Replacements in a nanobody against a PepSY domain

The target is a PepSY domain-containing protein from Chlorobiales, and the sequence used may be just one domain of it. The site spans a helical face, a neighboring strand and nearby loop residues. Structures and binding effects alike come from prediction, and none has been measured.

Target sequence: MKEKPIVDLKEAAQKALDHFYHVSKDAGYQNVAIEEIEKSENGEFWNVTIGYDAPTTDSVYSLSATARRFKILKVDILTEEVVSMKIRTFG

Starting nanobody: QVQLQESGGGLVQAGGSLRLSCAASGSTIENSLVGWYRQAPGKQREFVAISFRGFTDLAGSVKGRFTISRDNAKNTVYLQMNSLEPEDTAVYYCNVFNVKGDYWGQGTQVTVSA

This is the structural model for those sequences.
Amino acid sequence: MKEKPIVDLKEAAQKALDHFYHVSKDAGYQNVAIEEIEKSENGEFWNVTIGYDAPTTDSVYSLSATARRFKILKVDILTEEVVSMKIRTFG
Amino acid sequence: QVQLQESGGGLVQAGGSLRLSCAASGSTIENSLVGWYRQAPGKQREFVAISFRGFTDLAGSVKGRFTISRDNAKNTVYLQMNSLEPEDTAVYYCNVFNVKGDYWGQGTQVTVSA
Repeated sequence: MKEKPIVDLKEAAQKALDHFYHVSKDAGYQNVAIEEIEKSENGEFWNVTIGYDAPTTDSVYSLSATARRFKILKVDILTEEVVSMKIRTFG
Repeated sequence: QVQLQESGGGLVQAGGSLRLSCAASGSTIENSLVGWYRQAPGKQREFVAISFRGFTDLAGSVKGRFTISRDNAKNTVYLQMNSLEPEDTAVYYCNVFNVKGDYWGQGTQVTVSA
């Protein structure tokens, strides 16, 4: 019987951050931060929320126009794989 | 440059308590993952405890005995170790992780005698 390796919170955060940068390298995102980390209710995933500033397209005077946006990345606690990256909204 | 200074290690009898401190400079801990890892001689470094904002997690082997806490104003993270066992003997390392990097202290020795 194979014992399951457990990915700790830091390893999950590292994997999530690496994945975020890989997928987002051409997007112009700034002020990247880890905002929230939670273990899923069933204990199978780390849910890592990454916040960032994204350029907006709705201003003709868009010299510094950005909006704060969030992605939630689900990291499998056994395999260390990021299994999804989805838009997260609050409120 | 980020620097981490650990303190509070030492020799203690089984059943005793120690409190480790890790003072950080060069980066605030408020928006960082902060944690403790340990390494016994001849073994790989292992996770002990981690904290991010209001979230904490502990290794199963130390749950109920160890507590991680932080003081953001002092930029310091703590590990309270109660009911110590000889198996807890190791060098304990402070860790700070954020988008800028992964930072480690030099370690502090904890020795638990039977």

Numbering is sequential along each chain, not by an antibody scheme. The starting nanobody is the current lead until a mutant surpasses it.

The first mutant, L33I/D102H, is a far poorer predicted binder. In the starting design, CDR1 Leu33 rests against target Leu9, Lys10, Ala13 and Ile37, while CDR3 Asp102 forms a salt bridge with target Lys10. The mutant yields no reliable pose. Losing the negative charge is a plausible cause, but the branching of isoleucine could also matter.

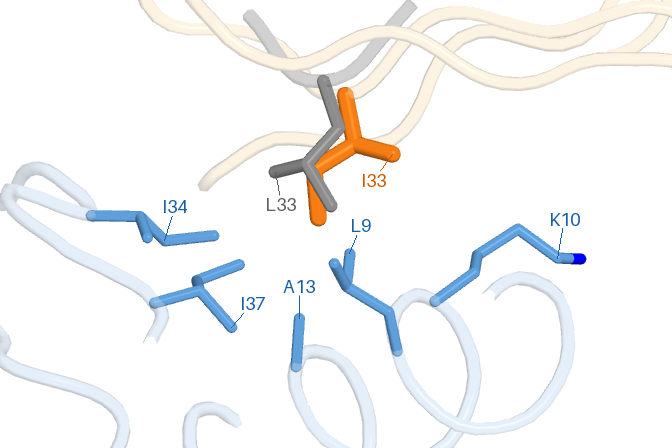
L33I near target Leu9, Lys10, Ala13 and Ile37, with the old side chain gray, the new one orange and target residues blue. The close-ups each come from a single predicted structure, whose polar contacts are dashed; the text counts only contacts that most of the models share.

D57E/V99I is expected to hurt. CDR2 Asp57 only grazes target Trp46, and the longer glutamate reaches target Ile6. In CDR3, isoleucine covers target Leu17, Val32 and Ala33 just as Val99 does. These contacts do not explain the decline.

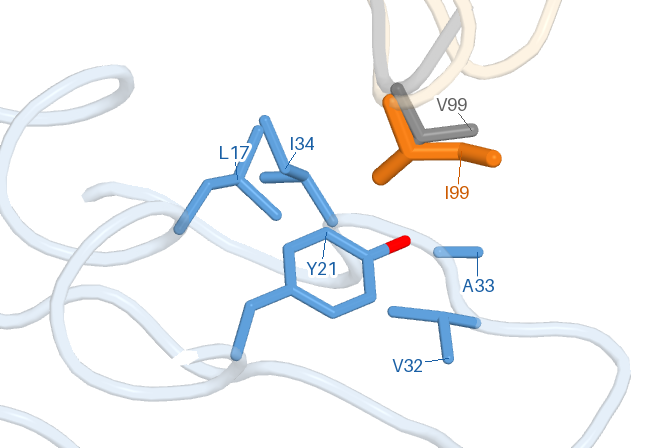
V99I beside target Leu17, Val32 and Ala33.

T28S/F55T/V99P is predicted to stabilize the complex. In CDR2, Thr55 gives up the phenylalanine's contact with target Trp46, keeps target Leu9 and hydrogen-bonds to the backbone of target Ile37. Pro99 adds target Ile34 to the valine's partners and may stiffen CDR3. CDR1 position 28 has no lasting contact either way. Binder Tyr37 loses its hydrogen bond to target Asp8, and binder Asn95 its packing against target Lys10. No single replacement can be credited, and all three go forward in the current lead.

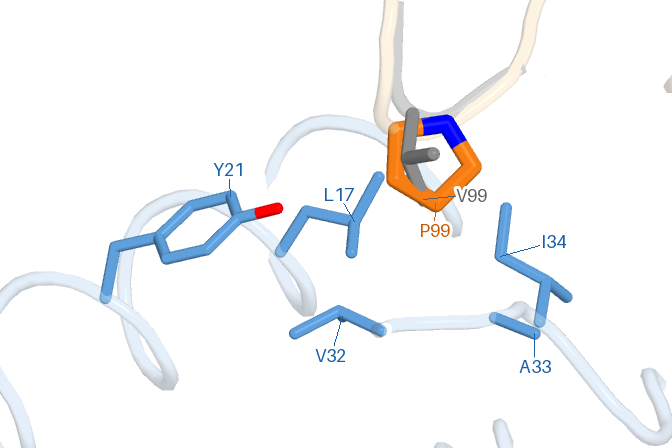
V99P beside target Leu17, Val32, Ala33 and Ile34.

The calculation favors L33V. The shorter side chain keeps target Leu9 and Lys10 but lets go of Ala13 and Ile37. CDR2 gains in return: Ile50 meets target Asp8, Thr55 packs against target Ile37, and Asp57 hydrogen-bonds to the backbone of target Leu9. Less bulk at position 33 probably lets that loop settle closer. Val33 joins the current lead.

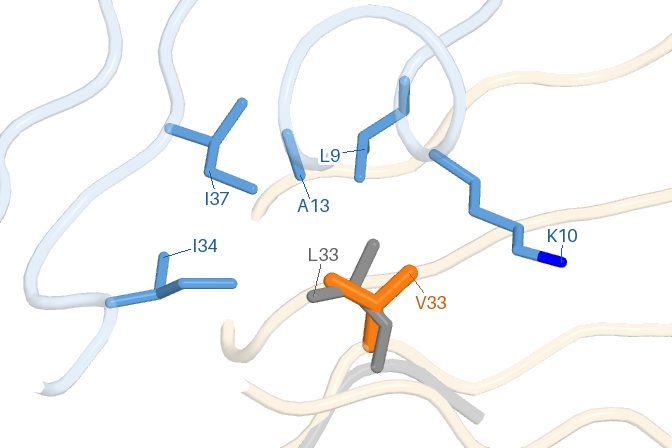
L33V with target Leu9, Lys10, Ala13 and Ile37.

F52P/P99D is predicted to be strongly deleterious. CDR2 Phe52 lies along the target strand from Ile34 to Ile37, and proline there no longer reaches Glu35. Asp99 only skims target Leu17 and Val32, a nonpolar patch that probably suits a charge badly. The nanobody shifts, bringing its Asn31 against target Asn31 and Ala33, while its Val33 leaves target Leu9 and Lys10.

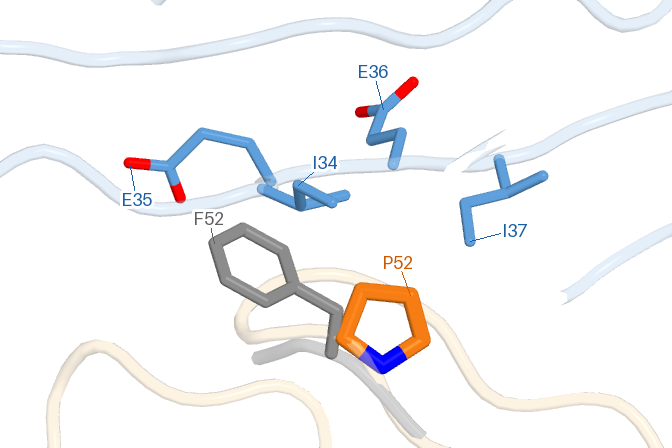
F52P along target Ile34 to Ile37, with the old binder laid onto the new pose.

T55N is a poorer predicted binder. Asparagine keeps the hydrogen bond to the backbone of target Ile37, but not threonine's packing against target Leu9 and Ile37. Binder Asp57 also comes away from target Leu9, and framework Phe47 from target Asp8. The hydrogen bond alone appears insufficient, and threonine's compact, methyl-bearing shape likely helps seat the loop.

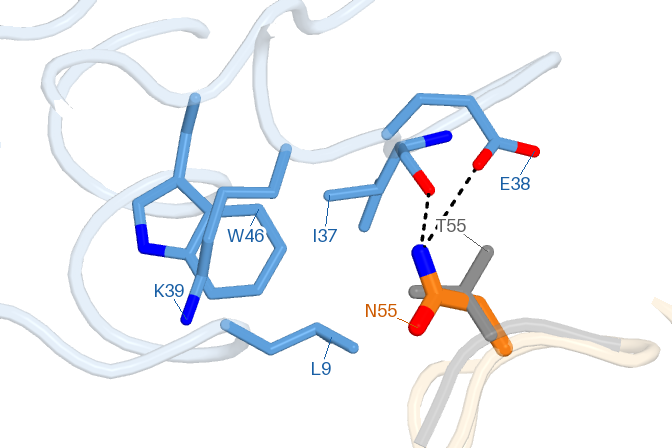
T55N near target Leu9, Ile37 and Trp46.

S51I/F52R/D57V is heavily disfavored by the calculation, and no dependable pose emerges. In the current lead, Ser51 hardly reaches target Leu9, Phe52 covers the strand, and Asp57 sits against target Asp8, Leu9 and Trp46. Arginine might seem a match for target Glu35 and Glu36, but it removes the flat ring. Valine, meanwhile, cannot make a side-chain hydrogen bond to the target backbone. Either could contribute.

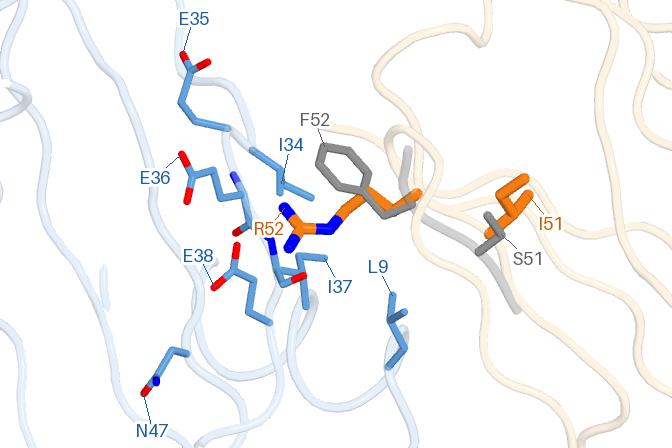
F52R and S51I near target Leu9 and Ile34 to Glu38, with the mutant laid onto the earlier pose.

V33T/D57P/F97L is expected to hurt badly and cannot be placed on the target with confidence. Threonine makes the position facing target Leu9 and Lys10 more polar, and proline removes aspartate's hydrogen-bonding groups. Leucine replaces the CDR3 ring that spans target Lys10, Ala13, Gln14, Leu17 and Ile34. Their separate effects are unknown.

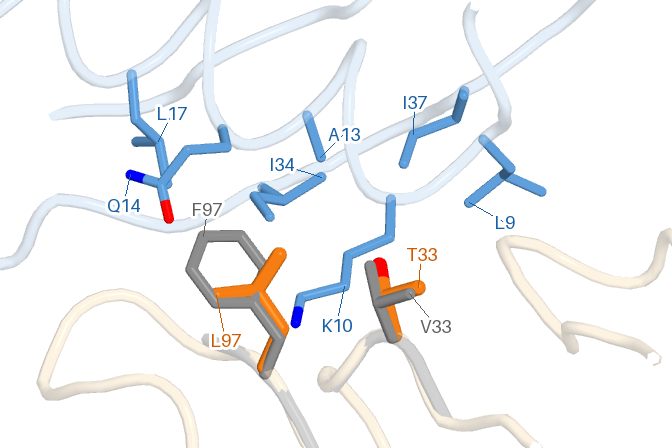
F97L and V33T near target Leu9, Lys10, Ala13, Leu17 and Ile34, with the mutant laid onto the earlier pose.

S51R/N95K is predicted to destabilize the complex greatly. Asn95 hydrogen-bonds to target Lys10, whereas Lys95 brings a second positive charge close to it, probably causing repulsion. Arg51 finds no lasting partner. Binder Phe52 gains target Leu9, but Asp57 loses it, and binder Ile50 parts from target Asp8.

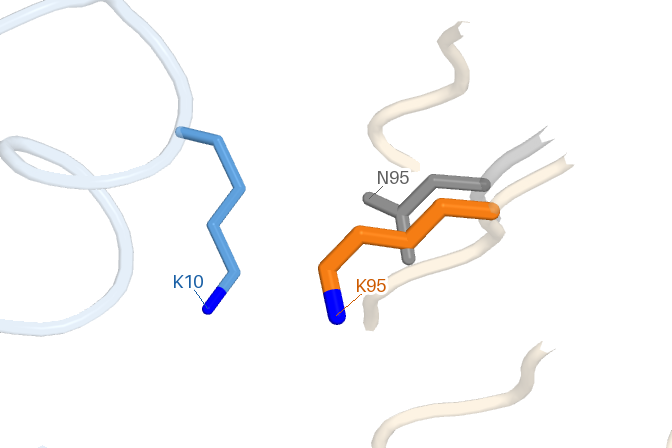
N95K next to target Lys10.

G54S/T56I is predicted to be beneficial. Neither CDR2 position has a steady contact with the target before or after, so contacts cannot account for the gain. An effect on loop shape around Thr55 and Asp57 is conceivable. Both replacements enter the current lead.

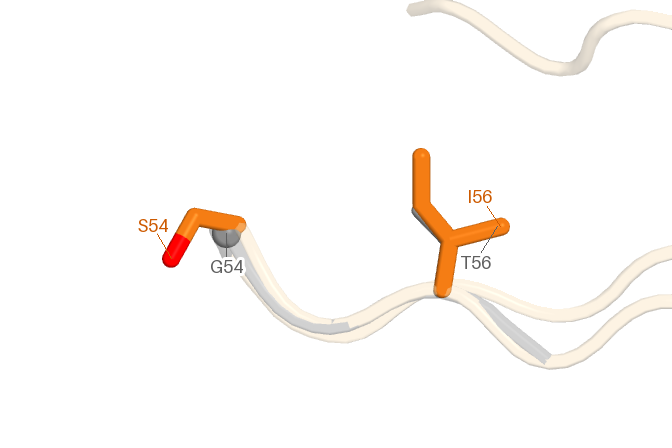
G54S and T56I, with no target residue close enough to draw.

V33F/T55F/D102Q is a much poorer predicted binder. Phe33 reaches more of the target than valine does, adding Ile6, Ala13 and Ile37, but the pose moves. Phe55 meets target Ile6 in place of Leu9 and the Ile37 backbone, and Gln102 reduces the salt bridge with target Lys10 to a hydrogen bond. New hydrogen bonds form, from binder Tyr37 and Arg53, while binder Ile50 leaves target Asp8 and Leu9. The large rings may be pushing CDR2 out of place.

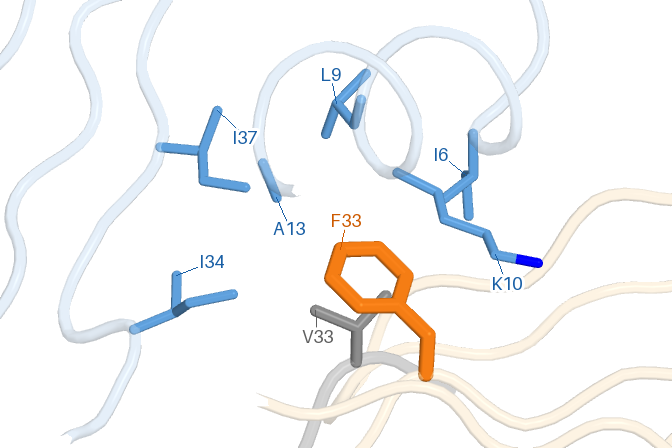
V33F among target Ile6, Leu9, Lys10, Ala13 and Ile37.

The calculation strongly disfavors F52L/D102Y and settles on no trustworthy pose. Leucine offers the target strand less flat surface than Phe52, and tyrosine cannot balance the charge of target Lys10. Either loss might be responsible.

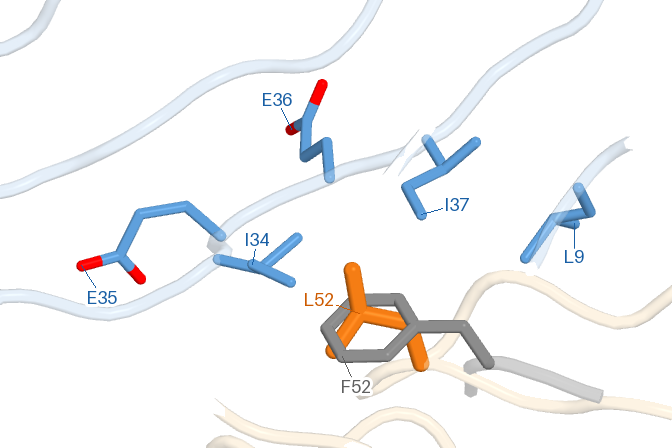
F52L with target Leu9 and Ile34 to Ile37.

S51W/T55Y/D57N is predicted to be highly deleterious. Tyr55 touches target Leu9 and Trp46, like the original phenylalanine, and likewise lacks the hydrogen bond to the Ile37 backbone. Asn57 retains none of aspartate's contacts, and Trp51 makes no stable ones. Binder Phe47 and Ile50 both leave target Asp8, suggesting that this side of the interface loosens.

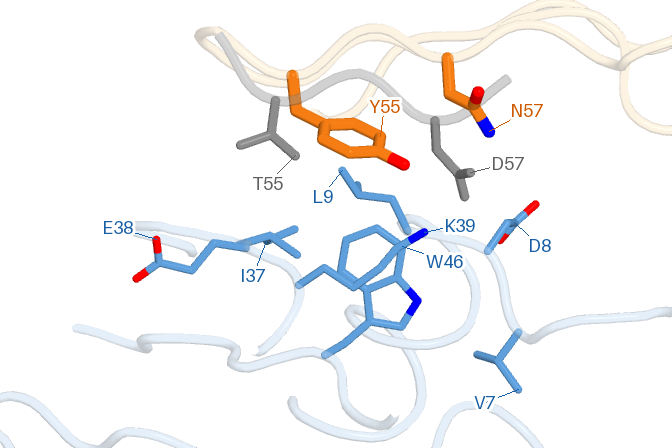
T55Y and D57N near target Asp8, Leu9, Ile37 and Trp46.

D57P/F97L is expected to hurt considerably. Pro57 still touches target Leu9 but loses the backbone hydrogen bond, along with target Asp8 and Trp46. Leu97 stays on the target helix but falls short of Ile34 on the strand. Binder Asn95 loses its hydrogen bond to target Lys10, although the backbone of binder Pro99 gains one to target Tyr21. The pair is thus disfavored even without V33T.

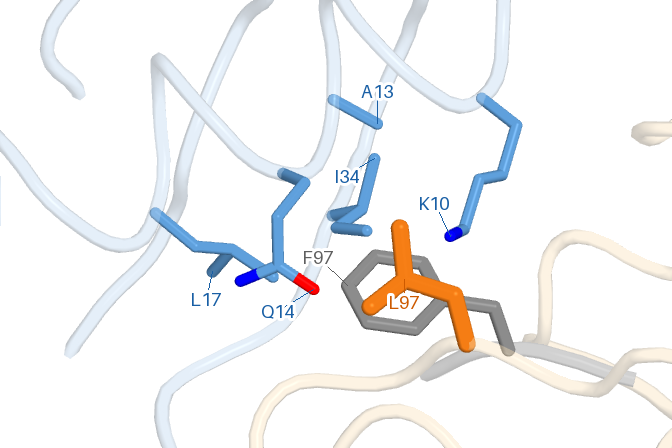
F97L against target Lys10, Ala13, Gln14, Leu17 and Ile34.

For N95R/F97Y, the calculation predicts severe destabilization and gives no convincing pose. Arginine would put positive charge where Asn95 hydrogen-bonds to target Lys10. Tyrosine would add a hydroxyl to a ring that lies on largely nonpolar surface.

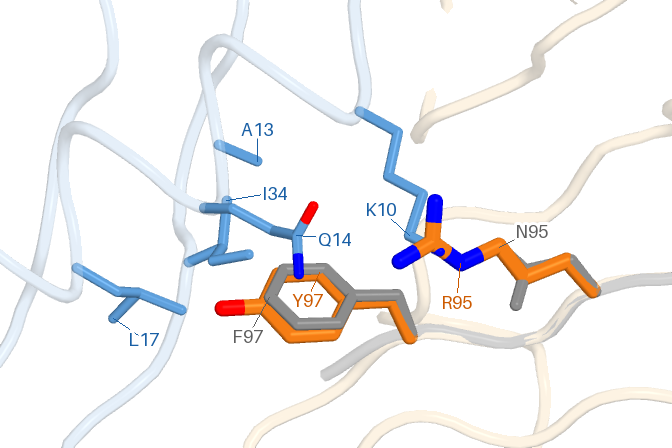
F97Y and N95R near target Lys10, Gln14, Leu17 and Ile34, with the mutant laid onto the earlier pose.

F52Y/N95K/D102E is a far poorer predicted binder, with its placement unresolved. Tyr52 keeps a ring for the target strand and Glu102 keeps a negative charge for target Lys10, but Lys95 again puts like charge at a position facing that lysine. This is the most obvious suspect, though the milder replacements are not cleared.

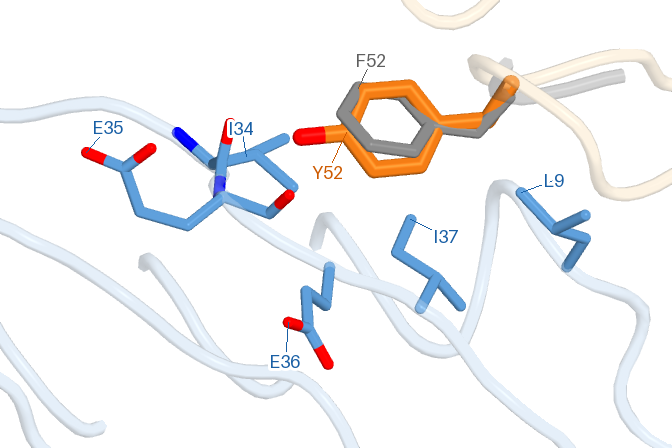
F52Y along target Ile34 to Ile37, with the mutant laid onto the earlier pose.

N95Y/F97Y is predicted to destabilize the complex markedly. Tyr95 still lies against target Lys10 but hydrogen-bonds to target Gln14 instead. Tyr97 loses target Lys10, binder Pro99 loses target Ile34, and the salt bridge from binder Asp102 breaks. No charge is added here, so bulk may also disturb the arrangement around the lysine.

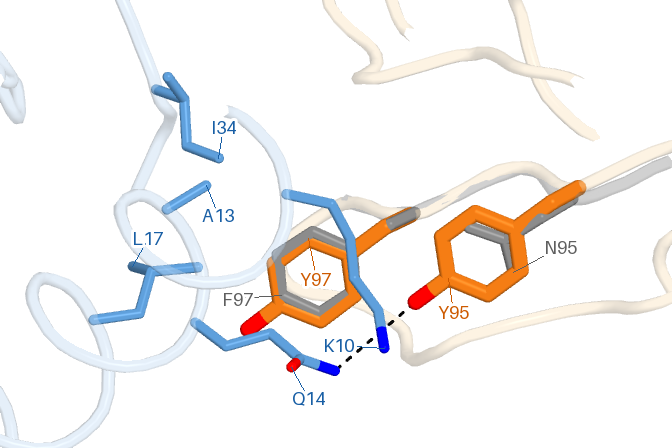
F97Y and N95Y with target Lys10, Ala13, Gln14, Leu17 and Ile34.

The best design overall carries T28S/L33V/G54S/F55T/T56I/V99P. It is a far better predicted binder than the starting nanobody, and its interface is modelled with confidence.

Final nanobody: QVQLQESGGGLVQAGGSLRLSCAASGSSIENSVVGWYRQAPGKQREFVAISFRSTIDLAGSVKGRFTISRDNAKNTVYLQMNSLEPEDTAVYYCNVFNPKGDYWGQGTQVTVSA

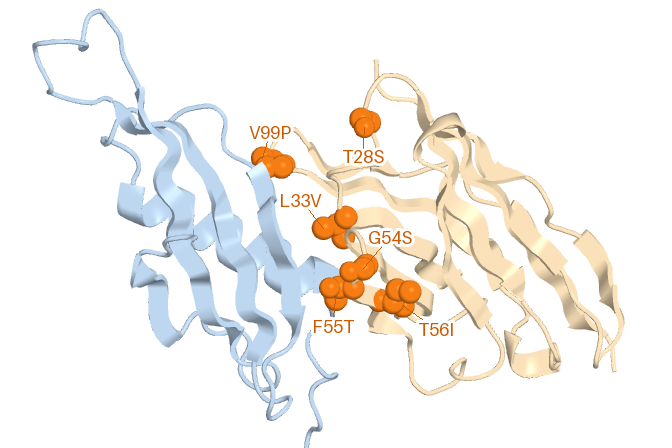
The final complex, with the target pale blue, the binder pale orange and side chains that differ from the start as orange spheres.

The predictions favor surrounding target Lys10 with a negative charge at binder position 102, a small neutral hydrogen-bonding residue at 95 and nonpolar side chains at 33 and 50. They favor aromatic rings for the broad surfaces, with Phe97 bridging helix and strand and Phe52 lying along target Ile34 to Ile37. Pro99 fits the nonpolar patch at target Leu17 and Val32, and framework Phe47 rests on target Asp8.

Around target Leu9, the favored residues are compact: valine over leucine at 33 and threonine over asparagine at 55, the only preferences tested singly. The target's backbone also offers hydrogen bonds, at Glu35 to binder Arg53, at Ile37 to Thr55 and at Leu9 to Asp57.

The predictions argue against positive charge or bulk at binder position 95, large rings at 33 and 55, bulky residues at 51, charge at 99, and replacing Phe52, Asp57, Phe97 or Asp102. These cautions rest on mutants with several replacements, so each is less certain individually.